The binder covers a surface near the start of the target chain, where a strand lies beside a helix. The strand offers backbone and side-chain groups for hydrogen bonding, while the helix presents aromatic, aliphatic and charged side chains. The target is a bacterial PPC domain-containing protein, and the design is a helical minibinder of 69 residues.

Target sequence: MNHITYDNKIMLRVDRGEYINKTILDVANFYNLKFGWINGLGAIMDPELGYYDLENKEYIKKKMTGEFELTSFVGNITLKDGNLFVHSHITFSDINFNAYGGHLFDCKIAVAGEFIIFKSPIEIDRIYDDEVGLYTWSCDID

Starting binder: QLSTAQRLLLSAAKSAVRTGDRAERQIVLERMQARKDGKLGFDDDADPERAAALYQRIDRMLDEKFGNQ

Co-folded model of the target and the binder:
């Protein structure tokens, strides 16, 4: 990986064989970030995807083998149980330009990944929400 | 070959030099010292001489940009 900081932004290149969410988390911990919003693109391999089944309150998981164009990565960095946590969704395409997507558990970069992190000193805690069965943002922090 | 943690440290040092950011310089120095002390529980490199050479390289980079102490 390689990166540069400027103002409230981190420009991040993730290299072939490195994991996206893990690399972002490593950067977030290195700088002791509080909050970040992330956009990115590149080429990925072997993404592990999730679809949240609200009826059963669990993720349907799928690992897709192969290399893909990462056409959109959207994520954020927040706190969960006092620890930095990366939440991300992706869209990506195969050689035939079929589009796929979902919640991203993680995946490797196949060629290069280019990301920008917009950081902020504000803290948002994720708190367990019994109604949906997930840790969601708590914006009622006093 | 540098580890992930060593590449991150070097990348941060290069960023501090490029931007002239003294706050980032201080973070790099603190993270490098923590690795030297083993306090952060990061990888002991299979090649301690390479790790020492990396830290010396970073010290030279920062001193050249921000002044020799």
């Amino acid at each position: 990986m390689n990166h540069i900081t400027y103002d409230n932004k981190i420009m991040l290149r993730v290299d072939r064989g490195e994991y996206i969410n893990k690399t972002i988390l490593d950067v977030a911990n290195f700088y002791n970030l509080k909050f970040g919003w992330i956009n990115g693109l590149g080429a990925i391999m072997d993404p592990e995807l999730g679809y949240y089944d609200l009826e059963n309150k669990e993720y349907i998981k799928k690992k897709m083998t192969g290399e893909f164009e990462l056409t959109s990565f959207v994520g954020n960095i927040t706190l969960k149980d006092g620890n930095l946590f990366v939440h991300s969704h992706i869209t990506f395409s195969d050689i035939n330009f079929n589009a796929y997507g979902g919640h991203l558990f993680d995946c490797k970069i196949a060629v290069a990944g280019e990301f920008i992190i917009f950081k902020s000193p504000i803290e948002i805690d994720r708190i367990y929400d019994d109604e949906v069965g997930l840790y969601t943002w708590s914006c009622d922090i006093d | 070959q540098l580890s992930t943690a060593q590449r991150l440290l070097l990348s941060a040092a290069k960023s501090a030099v490029r931007t002239g950011d003294r706050a980032e310089r201080q973070i790099v120095l603190e993270r490098m010292q923590a690795r030297k002390d083993g306090k952060l529980g990061f990888d002991d490199d299979a090649d301690p001489e390479r790790a020492a050479a990396l830290y010396q390289r970073i010290d030279r980079m920062l001193d050249e940009k921000f002044g020799n102490q």

Every structure and every verdict on binding here comes from computation rather than experiment. Each trial makes one or more swaps in the reference, meaning the best design so far, which at first is the starting binder. Swaps always refer to binder positions.

## Trial 1: L8F, S11G and I27M

In the binder's first helix, Leu8 nestles against target Met1, Asp26, Val27 and Phe30, and Ser11 hydrogen-bonds to target Asn2 and His3. In the second helix, Ile27 leans on target Phe30 and Tyr31. Swapping all three yields a binder predicted to grip far less firmly than the reference.

No reliable bound arrangement emerges, so there are no new contacts to read. Phenylalanine may crowd the leucine's niche and glycine gives up the serine hydroxyl, but the effects cannot be separated.

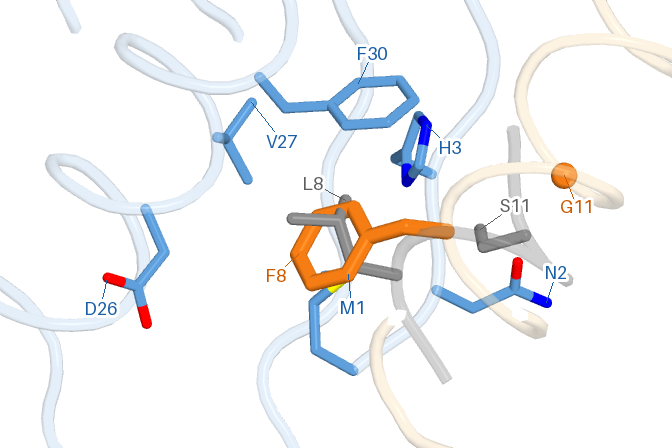
L8F and S11G near target Met1, Asn2, His3, Asp26, Val27 and Phe30, with old side chains gray, new ones orange and target residues blue. Only one of the repeated predictions is pictured each time, with dashes for its possible hydrogen bonds; a bond that most other predictions lack is treated as absent in the text.

## Trial 2: R7K, A12P, R18K and E24D

In the first helix, Arg7 forms a salt bridge with target Glu18, Ala12 touches target Phe30, and Arg18 lies against target Ile4. Glu24, in the second helix, hydrogen-bonds to target Thr5 and Tyr31. The prediction flags this set for a large affinity loss.

The complex cannot be modelled with confidence. Three swaps preserve charge, so proline is the natural suspect: it lacks the backbone NH that a helix needs.

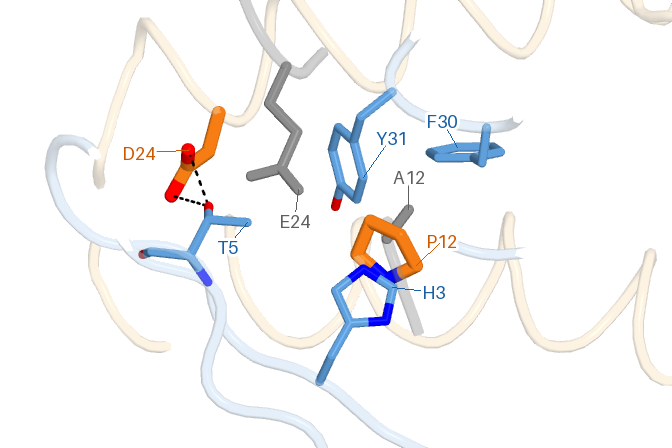
A12P and E24D with target His3, Thr5, Phe30 and Tyr31.

## Trial 3: R7Y, E24L and R31M

These swaps replace Arg7, partner of target Glu18; Glu24, partner of target Thr5 and Tyr31; and Arg31, a second-helix residue that rests on target Phe30 and hydrogen-bonds to its backbone. Predicted affinity afterward is sharply reduced.

The binder finds no dependable placement. Removing three charged groups at once may cost too many polar contacts, though no single swap can be blamed.

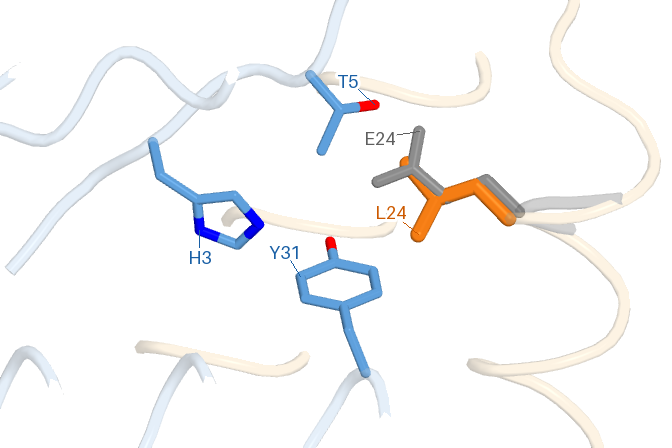
E24L, with the variant laid onto the earlier design's pose, beside target His3, Thr5 and Tyr31.

## Trial 4: L8Q, A12D and R18N

Leu8 and Ala12 both meet target Phe30, and Arg18 covers target Ile4. For this variant, computed affinity falls far below that of the reference.

Again the binding geometry is uncertain. Polar groups, especially a charged aspartate, pay a price for leaving water, and an aromatic ring probably offers them little in return.

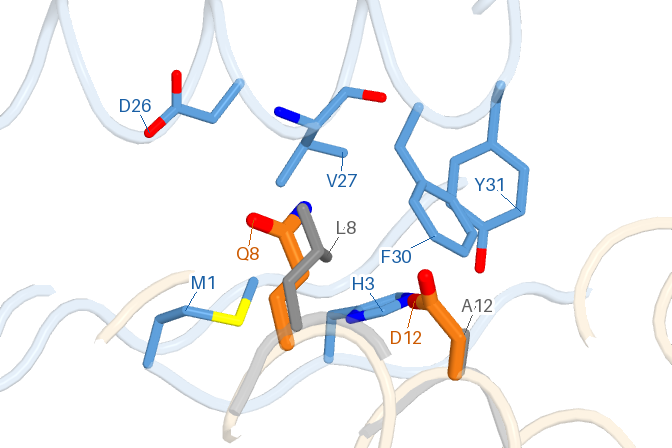
L8Q and A12D, with the variant laid onto the earlier design's pose, near target Met1, Asp26, Val27 and Phe30.

## Trial 5: S15H

Ser15, in the first helix, sits against target Ile4 and hydrogen-bonds to the backbone of target Thr5. The computed verdict on histidine here is strongly destabilizing for binding.

This swap alone leaves no trustworthy complex. A serine that reaches the target backbone probably has little spare room, and an imidazole ring is unlikely to fit or reproduce the bond.

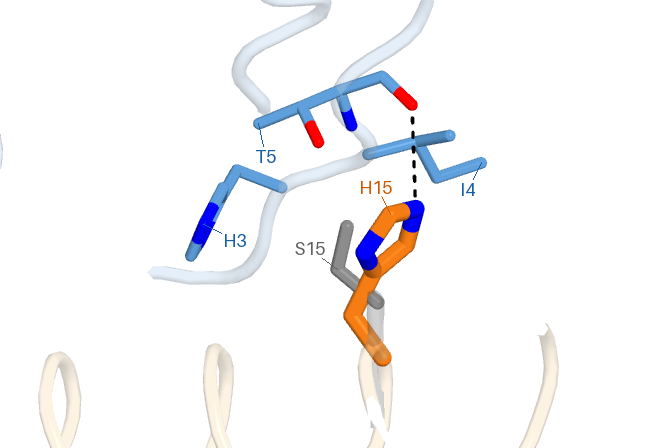
S15H beside target His3, Ile4 and Thr5.

## Trial 6: R7V, A12G and R18S

All three swaps shorten first-helix side chains: Arg7 reaches target Glu18, Ala12 touches target Phe30, and Arg18 meets target Ile4. They yield a binder expected to hold the target much less firmly.

No convincing pose is found. Lost contact surface may contribute, as may the poorer helix-forming tendency of glycine and valine.

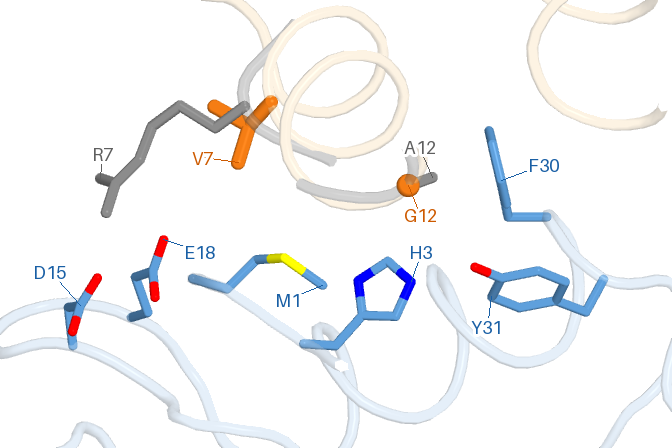
A12G and R7V with target residues including Glu18, Phe30 and Tyr31.

## Trial 7: R31L

Arg31 does two jobs at target Phe30, packing against the residue and donating a hydrogen bond to its backbone. The flag on R31L is a probable large loss of affinity.

The model no longer settles on a bound position. Leucine can pack but has no side-chain donor, which suggests that the polar tip matters. The methionine in trial 3 lacks one too.

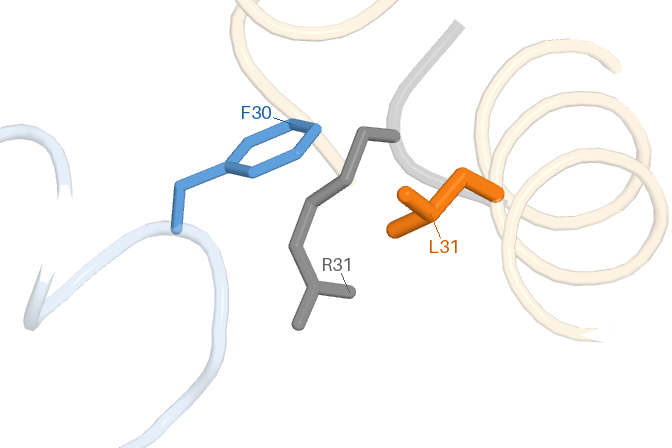
R31L next to target Phe30.

## Trial 8: E24L

This swap from trial 3 now comes alone. Glu24 hydrogen-bonds to target Thr5 and Tyr31 and also rests against that tyrosine. Modelled affinity after the swap is reduced.

Leucine still touches target Tyr31, but both hydrogen bonds disappear, and binder Ile27 loses its contact with the ring. A bulky nonpolar group may sit poorly here and disturb its neighbor. The milder loss implies that E24L alone does not account for trial 3.

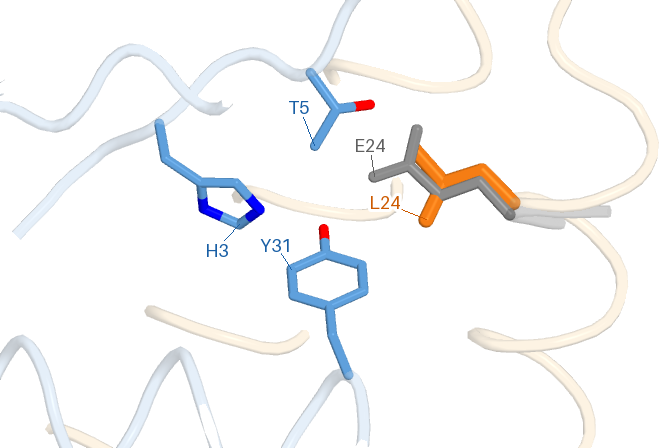
E24L beside target His3, Thr5 and Tyr31.

## Trial 9: R31K

Arg31, which packs against target Phe30 and bonds to its backbone, becomes the other long, positively charged residue. For the R31K variant, predicted affinity rises, and it becomes the reference.

Lysine keeps both interactions, so the contacts do not explain the gain. Its slimmer tip may fit more easily. Taken with trial 7, the result suggests that this position needs a flexible stalk ending in a donor.

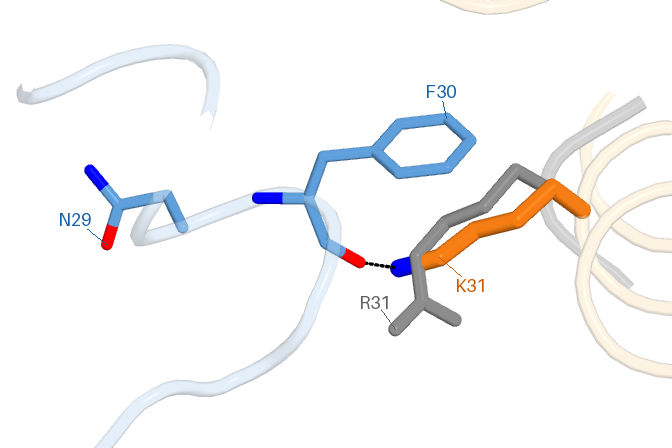
R31K near target Asn29 and Phe30.

## Trial 10: S11M

Ser11 hydrogen-bonds to target Asn2 and His3, including the His3 backbone. Methionine is predicted to be strongly destabilizing for binding.

Met11 only rests against target Asn2. Elsewhere, binder Ile27 gains contact with target Phe30 and binder Lys31 bonds to target Asn32, evidently without compensating. The strand seems to want a small hydroxyl here, which the glycine in trial 1 also lacks.

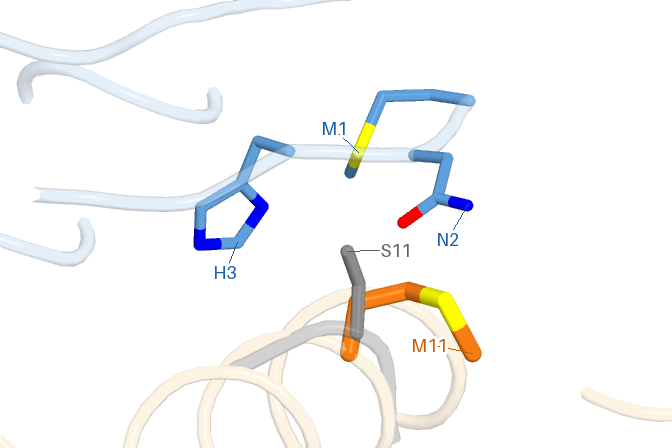
S11M with target Met1, Asn2 and His3.

## Trial 11: R35L

Arg35 lies in the second helix and has no lasting contact with the target. R35L yields a binder predicted to grip more firmly, and the swap is carried forward.

Leu35 makes no steady contact either, yet the interface shifts. Binder Thr4 and loop residue Phe42 now meet target Asp26, and loop residue Leu40 meets target Phe30. Meanwhile Ser11 loses its bond to target Asn2, and Glu24 lets go of target Tyr31. The effect appears indirect, perhaps because leucine helps settle the following loop against the target helix.

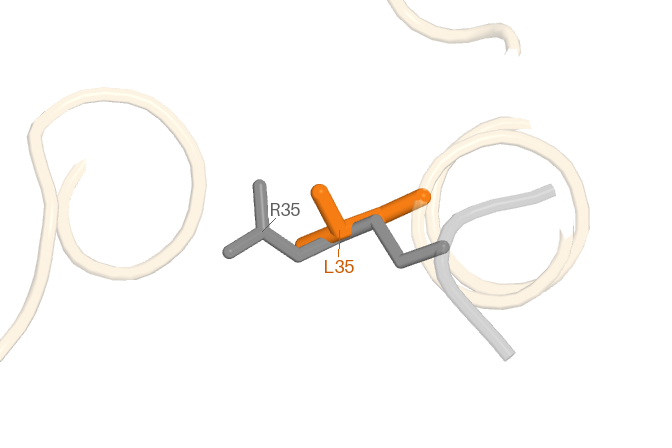
R35L, with no target residue close enough to be drawn.

## Trial 12: E24R, K31R and F42Y

Glu24 bonds to target Thr5, Lys31 engages target Phe30, and Phe42 spans target Asp26, Asn29 and Phe30. This combination is flagged for a large predicted loss of affinity.

No credible complex results. Undoing the gain of trial 9 may contribute, as may a long cation at position 24 or an added hydroxyl in the loop's packing surface.

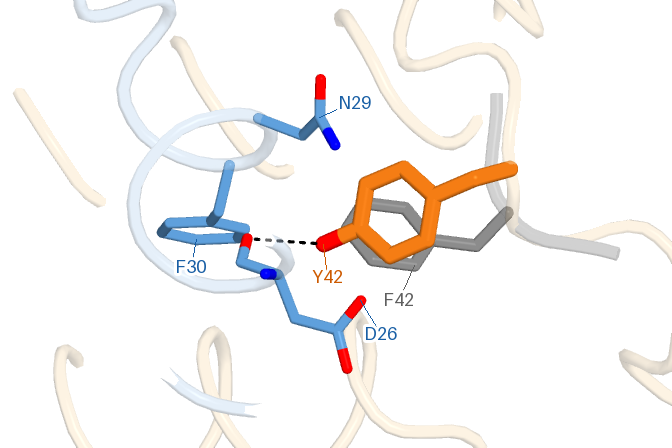
F42Y against target Asp26, Asn29 and Phe30.

## Trial 13: L8I

Leu8 occupies the niche formed by target Met1, Asp26, Val27 and Phe30. Expected affinity after L8I is essentially unchanged, and the reference stays as it is.

Isoleucine touches the same residues. The niche seems to accept either branching pattern in a nonpolar side chain of this size.

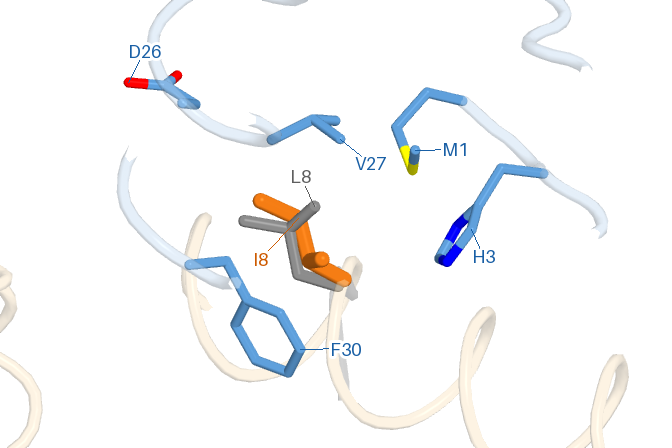
L8I among target Met1, His3, Asp26, Val27 and Phe30.

## Trial 14: A5S, E24S and L40K

Ala5, in the first helix, only grazes target Phe30, Glu24 bonds to target Thr5, and Leu40 packs against target Phe30. For this variant, computed affinity falls.

Ser5 remains marginal, Ser24 hardly reaches target Thr5, and Lys40 leaves the interface. Binder Phe42 loses target Asp26, although Ser11 regains its bond to target Asn2. Weaker loop packing is a plausible cause, but L40K is not tested alone.

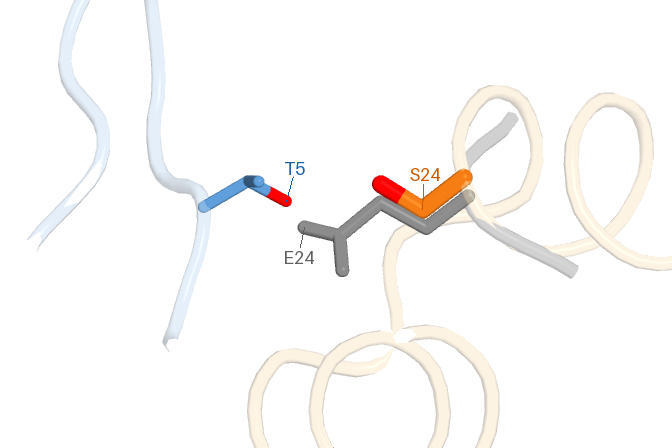
E24S beside target Thr5.

## Trial 15: A5G, L8I, G41N and D45K

Ala5 skims target Phe30, Leu8 fills the niche beside it, and loop residues Gly41 and Asp45 have no regular target partner. The computed verdict is stabilizing for binding, and all four swaps enter the reference.

The swapped positions keep much the same contacts. However, binder Lys31 now also packs against target Tyr31, and binder Asp43 forms a salt bridge with target Lys22. Since L8I alone is neutral, the gain probably involves the other swaps, perhaps through a change in loop shape or charge.

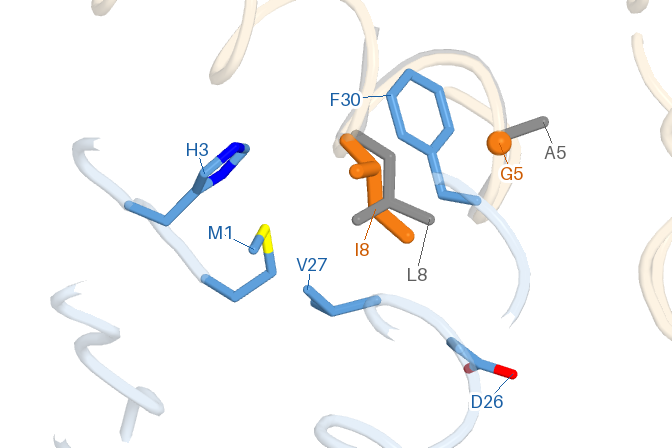
L8I and A5G near target Met1, His3, Asp26, Val27 and Phe30.

## Trial 16: R18K, K31R and L40N

Arg18 lies against target Ile4, Lys31 touches target Phe30 and Tyr31, and Leu40 covers target Phe30. The swaps yield a binder predicted to grip far less firmly.

Lys18 keeps its contact. Arg31 keeps its hold on target Phe30 but misses Tyr31, and Asn40 disengages. Binder Ile8 also loses target Met1, and the Asp43 salt bridge breaks. The result is consistent with a preference for lysine at 31 and a nonpolar residue at 40, without showing how much each matters.

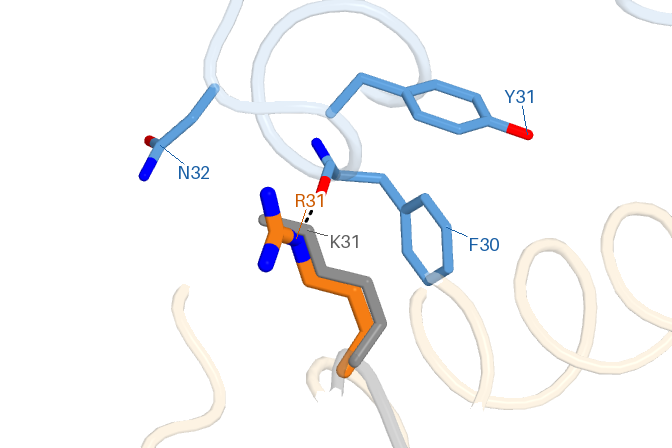
K31R with target Phe30, Tyr31 and Asn32.

## Trial 17: K14R

Lys14, in the first helix, makes no sustained target contact. K14R is flagged as probably making no difference to predicted affinity, and it is not kept.

Arginine just brushes target Asn2. Exchanging like charges at the rim of an interface often changes little.

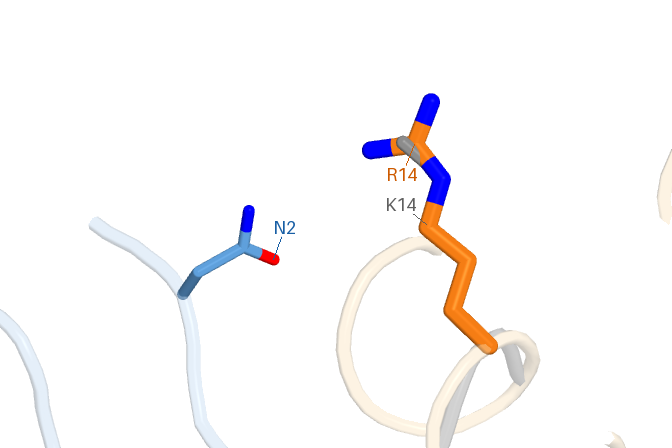
K14R near target Asn2.

## Trial 18: Q6D, E24A and R50I

Gln6 in the first helix and Arg50 in the third have no steady target contacts, while Glu24 bonds to target Thr5. Predicted affinity after these swaps is improved, and all three are kept.

Asp6 and Ile50 stay clear of the target, and Ala24 gives up the hydrogen bond. The loop gains contacts with target Asn29: Leu40 and Phe42 pack against it, and Asn41 adds a backbone hydrogen bond. That may explain the gain, though no one swap can take credit. The bond to target Thr5 from position 24 is evidently dispensable in this setting.

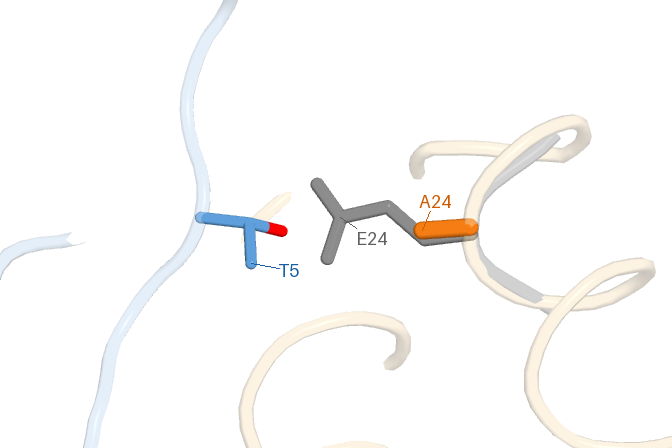
E24A beside target Thr5.

## What this target wants

The best design is the one from trial 18, carrying A5G, Q6D, L8I, E24A, R31K, R35L, G41N, D45K and R50I. It is predicted to bind far better than the starting binder, with a confidently modelled interface.

Final binder: QLSTGDRILLSAAKSAVRTGDRAARQIVLEKMQALKDGKLNFDDKADPEIAAALYQRIDRMLDEKFGNQ

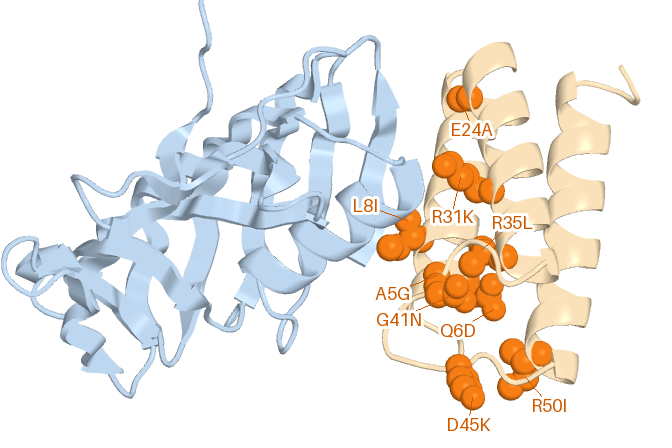
The whole final complex, with the target pale blue, the binder pale orange and side chains that differ from the start as orange spheres.

The predictions favor a nonpolar cluster around target Phe30: leucine or isoleucine at binder position 8, with Leu9, a small Ala12, and Leu40 and Phe42 from the loop. Binder Ile27 covers the neighboring target Tyr31. At position 31 they favor lysine, which packs against both rings and bonds to the Phe30 backbone.

Along the target strand, they favor small hydroxyls at binder positions 11 and 15, bonding to target His3 and Thr5, while binder Arg18 covers target Ile4. They also favor a loop that lies against the target helix, with binder Asn41 bonding to target Asn29 and Asp43 pairing with target Lys22. Swaps outside the contact surface, such as R35L, can help bring the loop in.

The clearest things to avoid, according to the predictions, are bulky replacements for either serine and leucine at 31 or 24, although alanine at 24 is tolerated in the final design. Polar residues at 8 or 40, and proline, glycine or aspartate at 12, also look unfavorable, but that evidence comes only from combined swaps.